# Substitutions in a minibinder against a tail assembly chaperone

The starting design is a 66-residue minibinder whose β-strands lie against the strands and a helix of its target, a tail assembly chaperone.

Target sequence: MSVRIDTTADLELGRYADDEWTNVASVRPALIAPIDLEDGRGARIRFNADLGAIADTAEVIVPFTDLAEFVDQVRDGDIDGFEDALDHLPPRGKSRKYIDAYTLGQVEARGRAE

Starting binder sequence: RRIRLESEKGRSYSFLSNKGGTREAPVILASDDPDILEIEIDNLEDPGDYYILRVKLEDQLDVMRQ

This is the structural model for those sequences.
Amino acid sequence: MSVRIDTTADLELGRYADDEWTNVASVRPALIAPIDLEDGRGARIRFNADLGAIADTAEVIVPFTDLAEFVDQVRDGDIDGFEDALDHLPPRGKSRKYIDAYTLGQVEARGRAE
Amino acid sequence: RRIRLESEKGRSYSFLSNKGGTREAPVILASDDPDILEIEIDNLEDPGDYYILRVKLEDQLDVMRQ
Repeated sequence: MSVRIDTTADLELGRYADDEWTNVASVRPALIAPIDLEDGRGARIRFNADLGAIADTAEVIVPFTDLAEFVDQVRDGDIDGFEDALDHLPPRGKSRKYIDAYTLGQVEARGRAE
Repeated sequence: RRIRLESEKGRSYSFLSNKGGTREAPVILASDDPDILEIEIDNLEDPGDYYILRVKLEDQLDVMRQ
């Protein structure tokens, strides 16, 4: 499964207050494009926002590997790789966080059997 | 449940025209929805405060990650 930013969708800038989303500013215009980084490639997201009397410009750069890991962690939810390995279950998570924990759980399970 | 991940190699740059500068910070990714990426953007006028940028994700249109 691959992860990609939807370049046709609007961006929203806001904040949570009492667990409720509040839009703070209009986001105009948006630039979403790939960019080369030292260790690979990433997404560049540039936007202008009206944050008061004068419009401001902000830019976010996120490595694609971090985007992929983030989505995998959200989709993995609260499953525990260490516990799955101890229970002798096949792996069911995809994030690096899950896989690393599963590997540690395999080592622990082997140690308990010995 | 809400996932939060700090992207150490990510960068966030903000201009506030009142201050005439930029600020580089690590990118914080958050969300409890796999289709929406939320990114914390520092509020340069109020340290410790932040805005959230919501970005929609498409997981069916990309090349395989590897």

All structures and effects on binding described here are computed, and none has been measured experimentally.

The binder's second strand pairs through backbone hydrogen bonds with the target strand around Glu59, and its fifth pairs with target Glu12 and Gly14. Binder Ile3, Leu5, Leu29, Ser31 and Leu37 gather around Phe70 on the target helix, while binder Leu53 rests against target Leu11, Leu13 and Phe47. Each variant carries substitutions in the binder and is compared with the incumbent, the best design so far.

## 1. R1Q+E38L

With R1Q+E38L, predicted binding is far weaker, and no reliable pose emerges. Binder Arg1 only grazes target Asp78, whereas Glu38, on the fourth strand, hydrogen-bonds to target Tyr16. Leucine cannot make that bond, a possible cost, although neither substitution is tested alone.

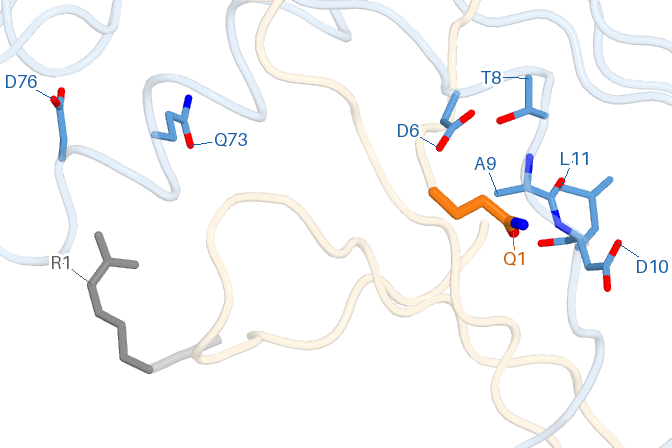
R1Q is laid onto the earlier pose near target Gln73 and Asp76, with the old side chain gray, the new one orange and target residues blue. Only one of the repeated predictions is pictured each time, with dashes for its possible hydrogen bonds; the description keeps to bonds found in a majority of the models.

## 2. R1Y+K9W+V63Q

R1Y+K9W+V63Q ranks far worse and cannot be placed with confidence. Among these binder loop residues, Arg1 and Val63 have marginal contacts, but Lys9 forms a salt bridge with target Asp39. Exchanging its charge for a bulky ring may contribute.

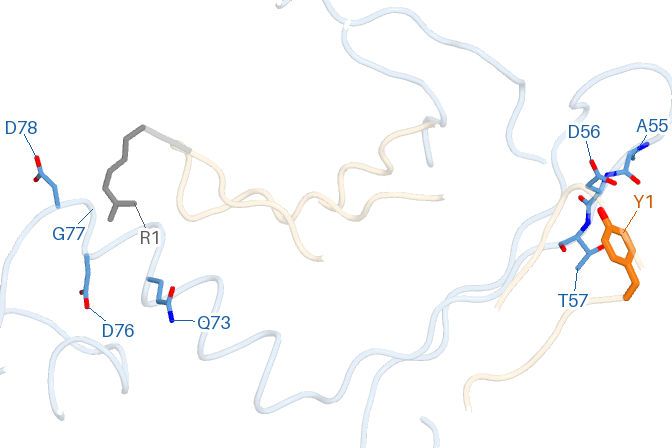
R1Y is laid onto the earlier pose near target Asp76, Gly77 and Asp78.

## 3. N43E+R54Y

For N43E+R54Y, predicted affinity is much lower, and the pose is uncertain. Binder loop residue Asn43 only brushes target Arg15. On the fifth strand, Arg54 forms a salt bridge with target Glu12, hydrogen-bonds to Tyr16 and lies against Trp21. Tyrosine cannot replace that charge pairing, which may explain part of the loss.

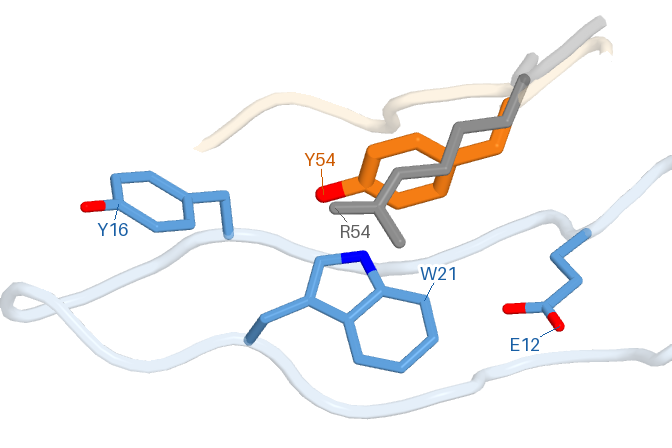
R54Y is shown with target Glu12, Tyr16 and Trp21.

## 4. R65K

R65K leaves predicted binding essentially unchanged and is not retained. Binder loop residue Arg65 pairs with target Asp72 but also sits near the like charge of target Arg75. Lysine makes no lasting contact, so losing both attraction and repulsion may balance out.

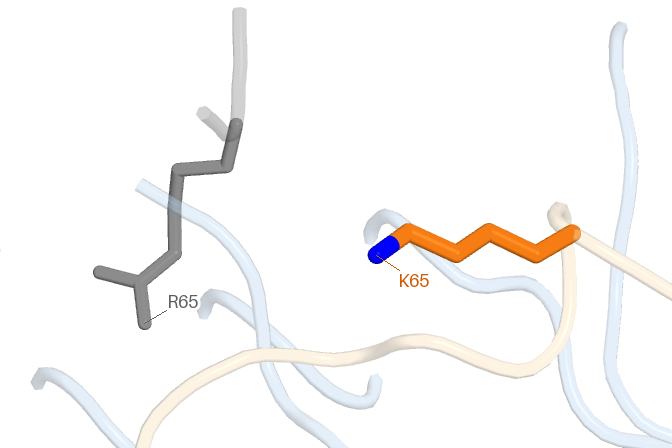
R65K is shown with the old binder laid onto the new pose.

## 5. S31R+M64Q

Under S31R+M64Q, predicted binding is sharply reduced, with no dependable pose. Binder Ser31, on the third strand, touches target Phe70, where a long, charged arginine plausibly fits poorly. Binder Met64 bonds to target Ser2 through its backbone, which glutamine could in principle preserve, but the effects are not separated.

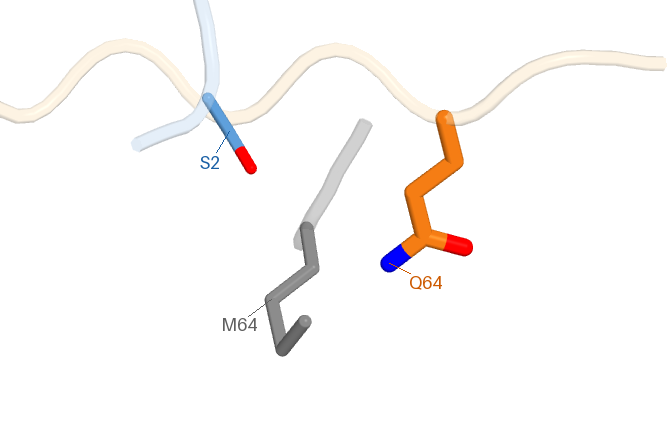
M64Q is laid onto the earlier pose beside target Ser2.

## 6. S31M+P34L

S31M+P34L ranks far worse and yields no convincing pose, so the starting design remains the incumbent. Binder Ser31 is again enlarged beside target Phe70, suggesting limited room. Replacing Pro34 could also loosen the binder loop that meets target Val74 and Arg75.

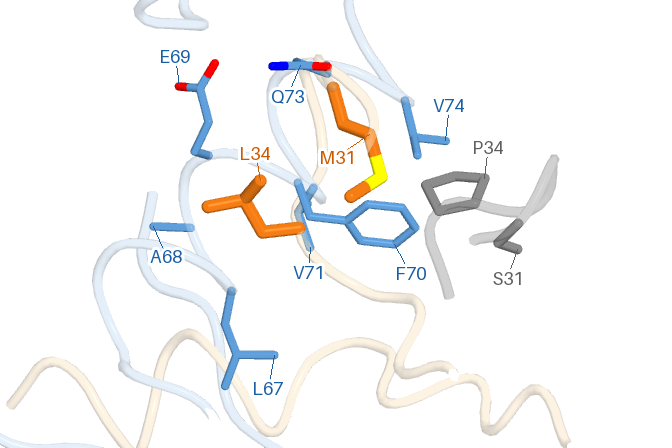
S31M+P34L is laid onto the earlier pose near target Phe70 and Val74.

## 7. F15R

With F15R, predicted affinity is higher, and the variant becomes the incumbent. On the binder's second strand, Phe15 pairs with target Thr57. Arginine instead makes a backbone hydrogen bond and a salt bridge with target Glu59, while binder Tyr13 now pairs with target Ile61. Charge complementarity may favor this shifted strand register, despite the loss of binder Lys9's salt bridge.

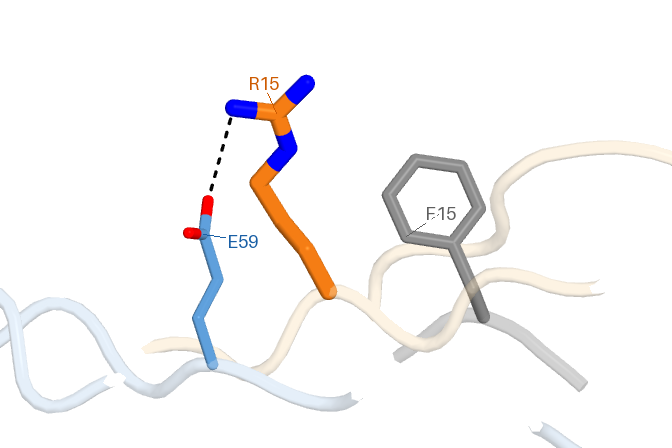
F15R is shown beside target Glu59, with the old binder laid onto the new pose.

## 8. L53V

L53V makes predicted binding much weaker. Valine on the binder's fifth strand still touches target Leu11 and Phe47, so the local contacts do not explain the drop. Elsewhere, binder Ser7 and Asn18 lose hydrogen bonds to target Asp66 and Ala53, respectively.

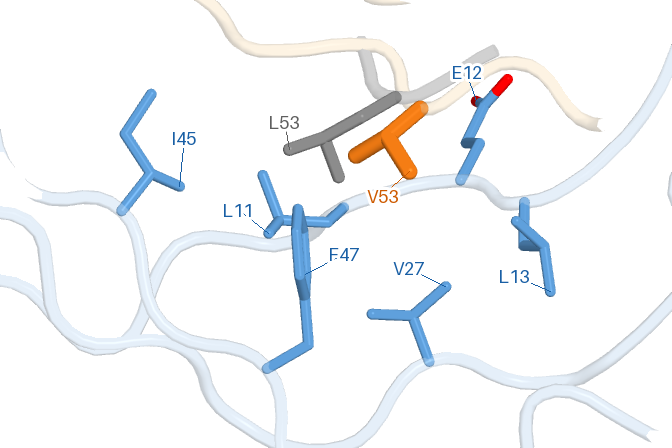
L53V is shown among target Leu11, Leu13, Ile45 and Phe47.

## 9. S14V+Q60F

S14V+Q60F improves predicted binding and is carried forward. Both original residues make only glancing contact. Binder Val14, on the second strand, now meets target Val60, and loop residue Phe60 reaches target Ile32, Ala43, Ile45 and Leu67. Either substitution could help by covering nonpolar surface.

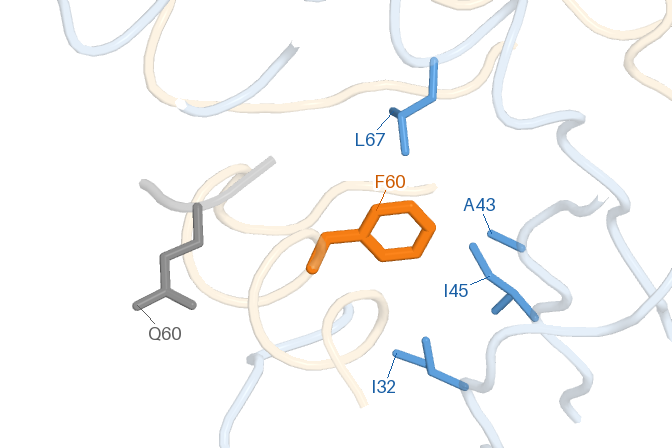
Q60F is shown among target Ile32, Ala43, Ile45 and Leu67, with the old binder laid onto the new pose.

## 10. R4G+E58K

R4G+E58K ranks about level with the incumbent, which stays. On the binder's strands, Arg4 skims target Gln73 and Glu58 forms a salt bridge with target Arg96. Neither replacement holds a stable contact, so that bridge appears dispensable or is offset by new packing elsewhere.

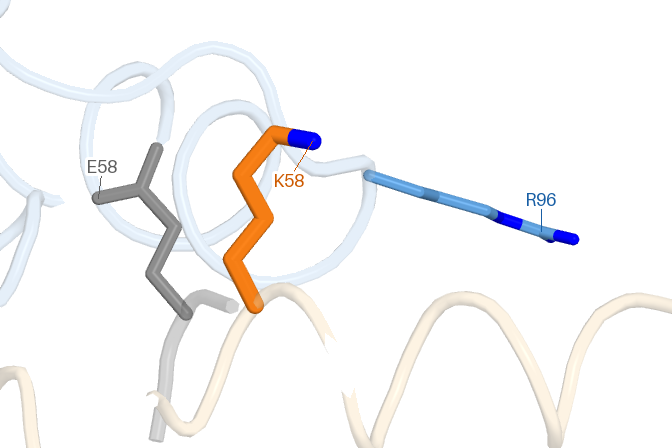
E58K is shown with target Arg96.

## 11. I3H+R11M+V14N

Following I3H+R11M+V14N, predicted affinity is far lower. At binder position 3, histidine keeps the contact with target Val74 but loses Gln73. Binder Met11 lacks the old backbone hydrogen bond to target Asp66, and Asn14 scarcely reaches target Val60. Placing polar groups beside target valines is a plausible part of the penalty.

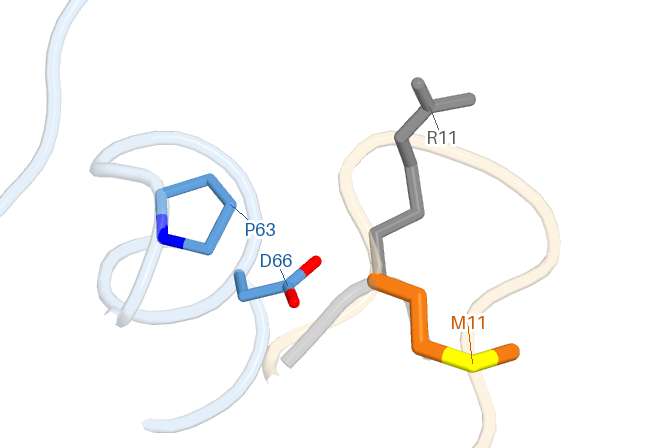
R11M is shown with target Pro63 and Asp66.

## 12. I41T

I41T reduces predicted binding. Binder Ile41, on the fourth strand, lightly touches target Phe47 and Val60, while threonine makes no persistent contact. The smaller, more polar residue may support the surrounding hydrophobic packing less well.

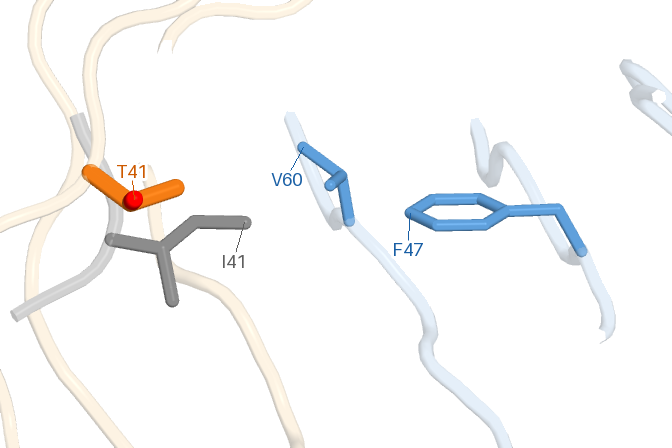
I41T is shown with target Phe47 and Val60.

## 13. Y13R+Y51F

With Y13R+Y51F, predicted binding is about the same, and neither substitution is kept. Binder Arg13 preserves the backbone pairing and packing with target Ile61. Binder Phe51 still meets target Val24 and Ile54, exchanging target Leu51 for Arg15. The preserved backbone bond and aromatic ring may explain the tolerance.

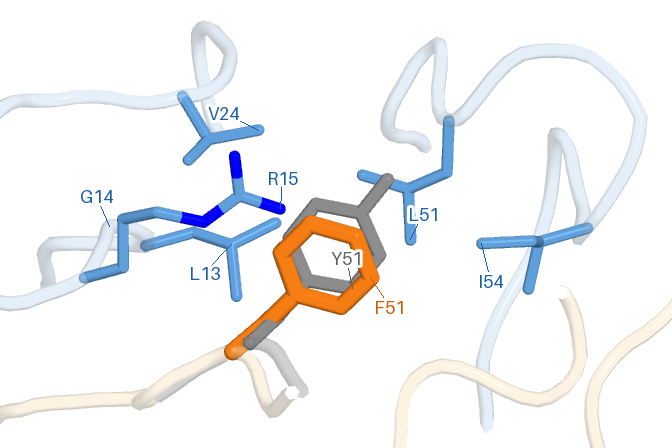
Y51F is shown among target Arg15, Val24, Leu51 and Ile54.

## 14. V63I

V63I has little effect on predicted affinity, and the incumbent stands. Either side chain in this binder loop rests on target Ile32, so the extra carbon seems to add little.

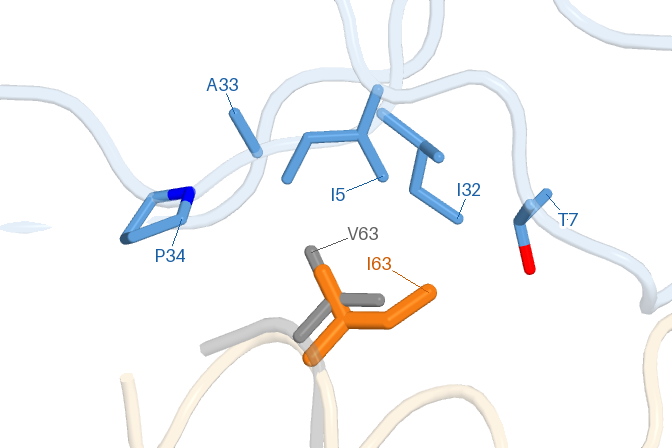
V63I is shown near target Ile32, Ala33 and Pro34.

## 15. R2V+V14M+I52T

R2V+V14M+I52T ranks worse. Binder position 2 remains peripheral, and Met14 still meets target Val60. On the fifth strand, Thr52 keeps the backbone bond to target Gly14 but trades isoleucine's packing against Tyr16 and Trp21 for a hydrogen bond to Trp21. These target rings may prefer a nonpolar neighbor, though the other substitutions could contribute.

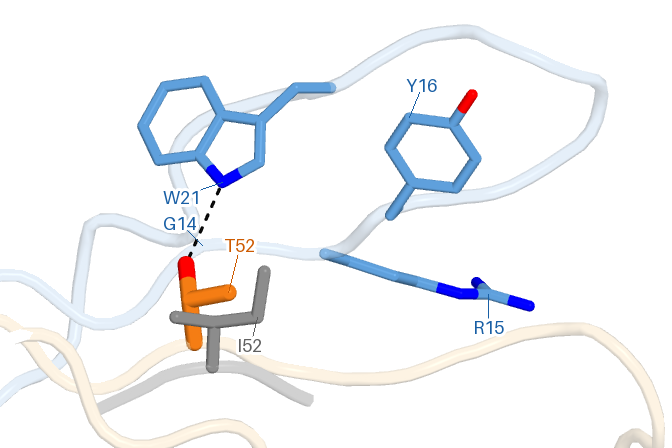
I52T is shown with target Gly14, Tyr16 and Trp21.

## 16. L5F+L53V+F60Q

For L5F+L53V+F60Q, predicted binding is stronger, giving a new incumbent in a shifted pose. On the binder's first strand, Phe5 keeps leucine's contacts with target Asp66 and Glu69 and adds the aromatic Phe70. Binder Val53 retains target Leu11 and Phe47 but loses Leu13 and Ile45. The restored Gln60 leaves the hydrophobic patch and hydrogen-bonds to target Ser2 and Arg4.

L53V alone ranks far worse in variant 8, which differs from this design only at binder positions 5 and 14. Phe5 and Val14 may therefore offset or accommodate the valine, although their separate roles are unresolved.

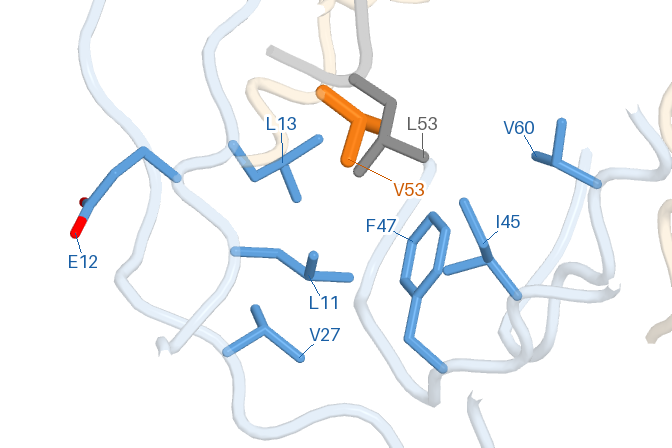
L53V is shown among target Leu11, Leu13, Ile45, Phe47 and Val60.

## 17. I3Y+Y50W+D59I

I3Y+Y50W+D59I lowers predicted affinity. Binder Tyr3 keeps target Val74 while exchanging Gln73 for Gly77, and binder Trp50 preserves the contacts with target Tyr16. On the fifth strand, Ile59 touches target Met1 but forfeits aspartate's salt bridge with target Arg75, one possible source of the decline.

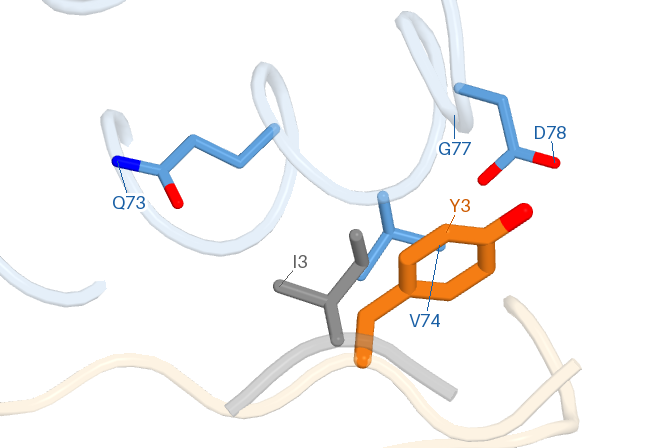
I3Y is shown near target Gln73, Val74 and Gly77.

## The resulting design and the target's preferences

Variant 16 is the best overall and ranks far better than the start, from which it differs by L5F+S14V+F15R+L53V.

Final binder sequence: RRIRFESEKGRSYVRLSNKGGTREAPVILASDDPDILEIEIDNLEDPGDYYIVRVKLEDQLDVMRQ

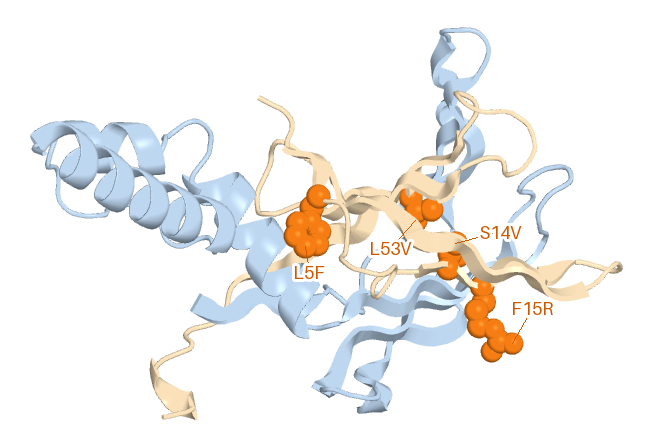
The final complex is shown with the target pale blue, the binder pale orange and side chains that differ from the start as orange spheres.

The predictions favor a binder that pairs its second and fifth strands with the target's strands and covers the adjoining hydrophobic surface. On the second strand, they favor arginine at position 15, opposite target Glu59, the only improvement traced to a single substitution. Combined substitutions suggest nonpolar residues at other binder positions: Ile3 against target Val74, Phe5 against Phe70, Val14 against Val60 and Ile52 against Trp21. Binder position 53 carries an aliphatic side chain against target Leu11 and Phe47, and shortening it is risky without accompanying changes.

The predictions disfavor threonine at binder position 41. With less certainty, they also argue against enlarging binder Ser31, making positions 3, 14 or 52 polar, or removing the polar contacts of Glu38, Arg54 or Asp59 in poses where those contacts form.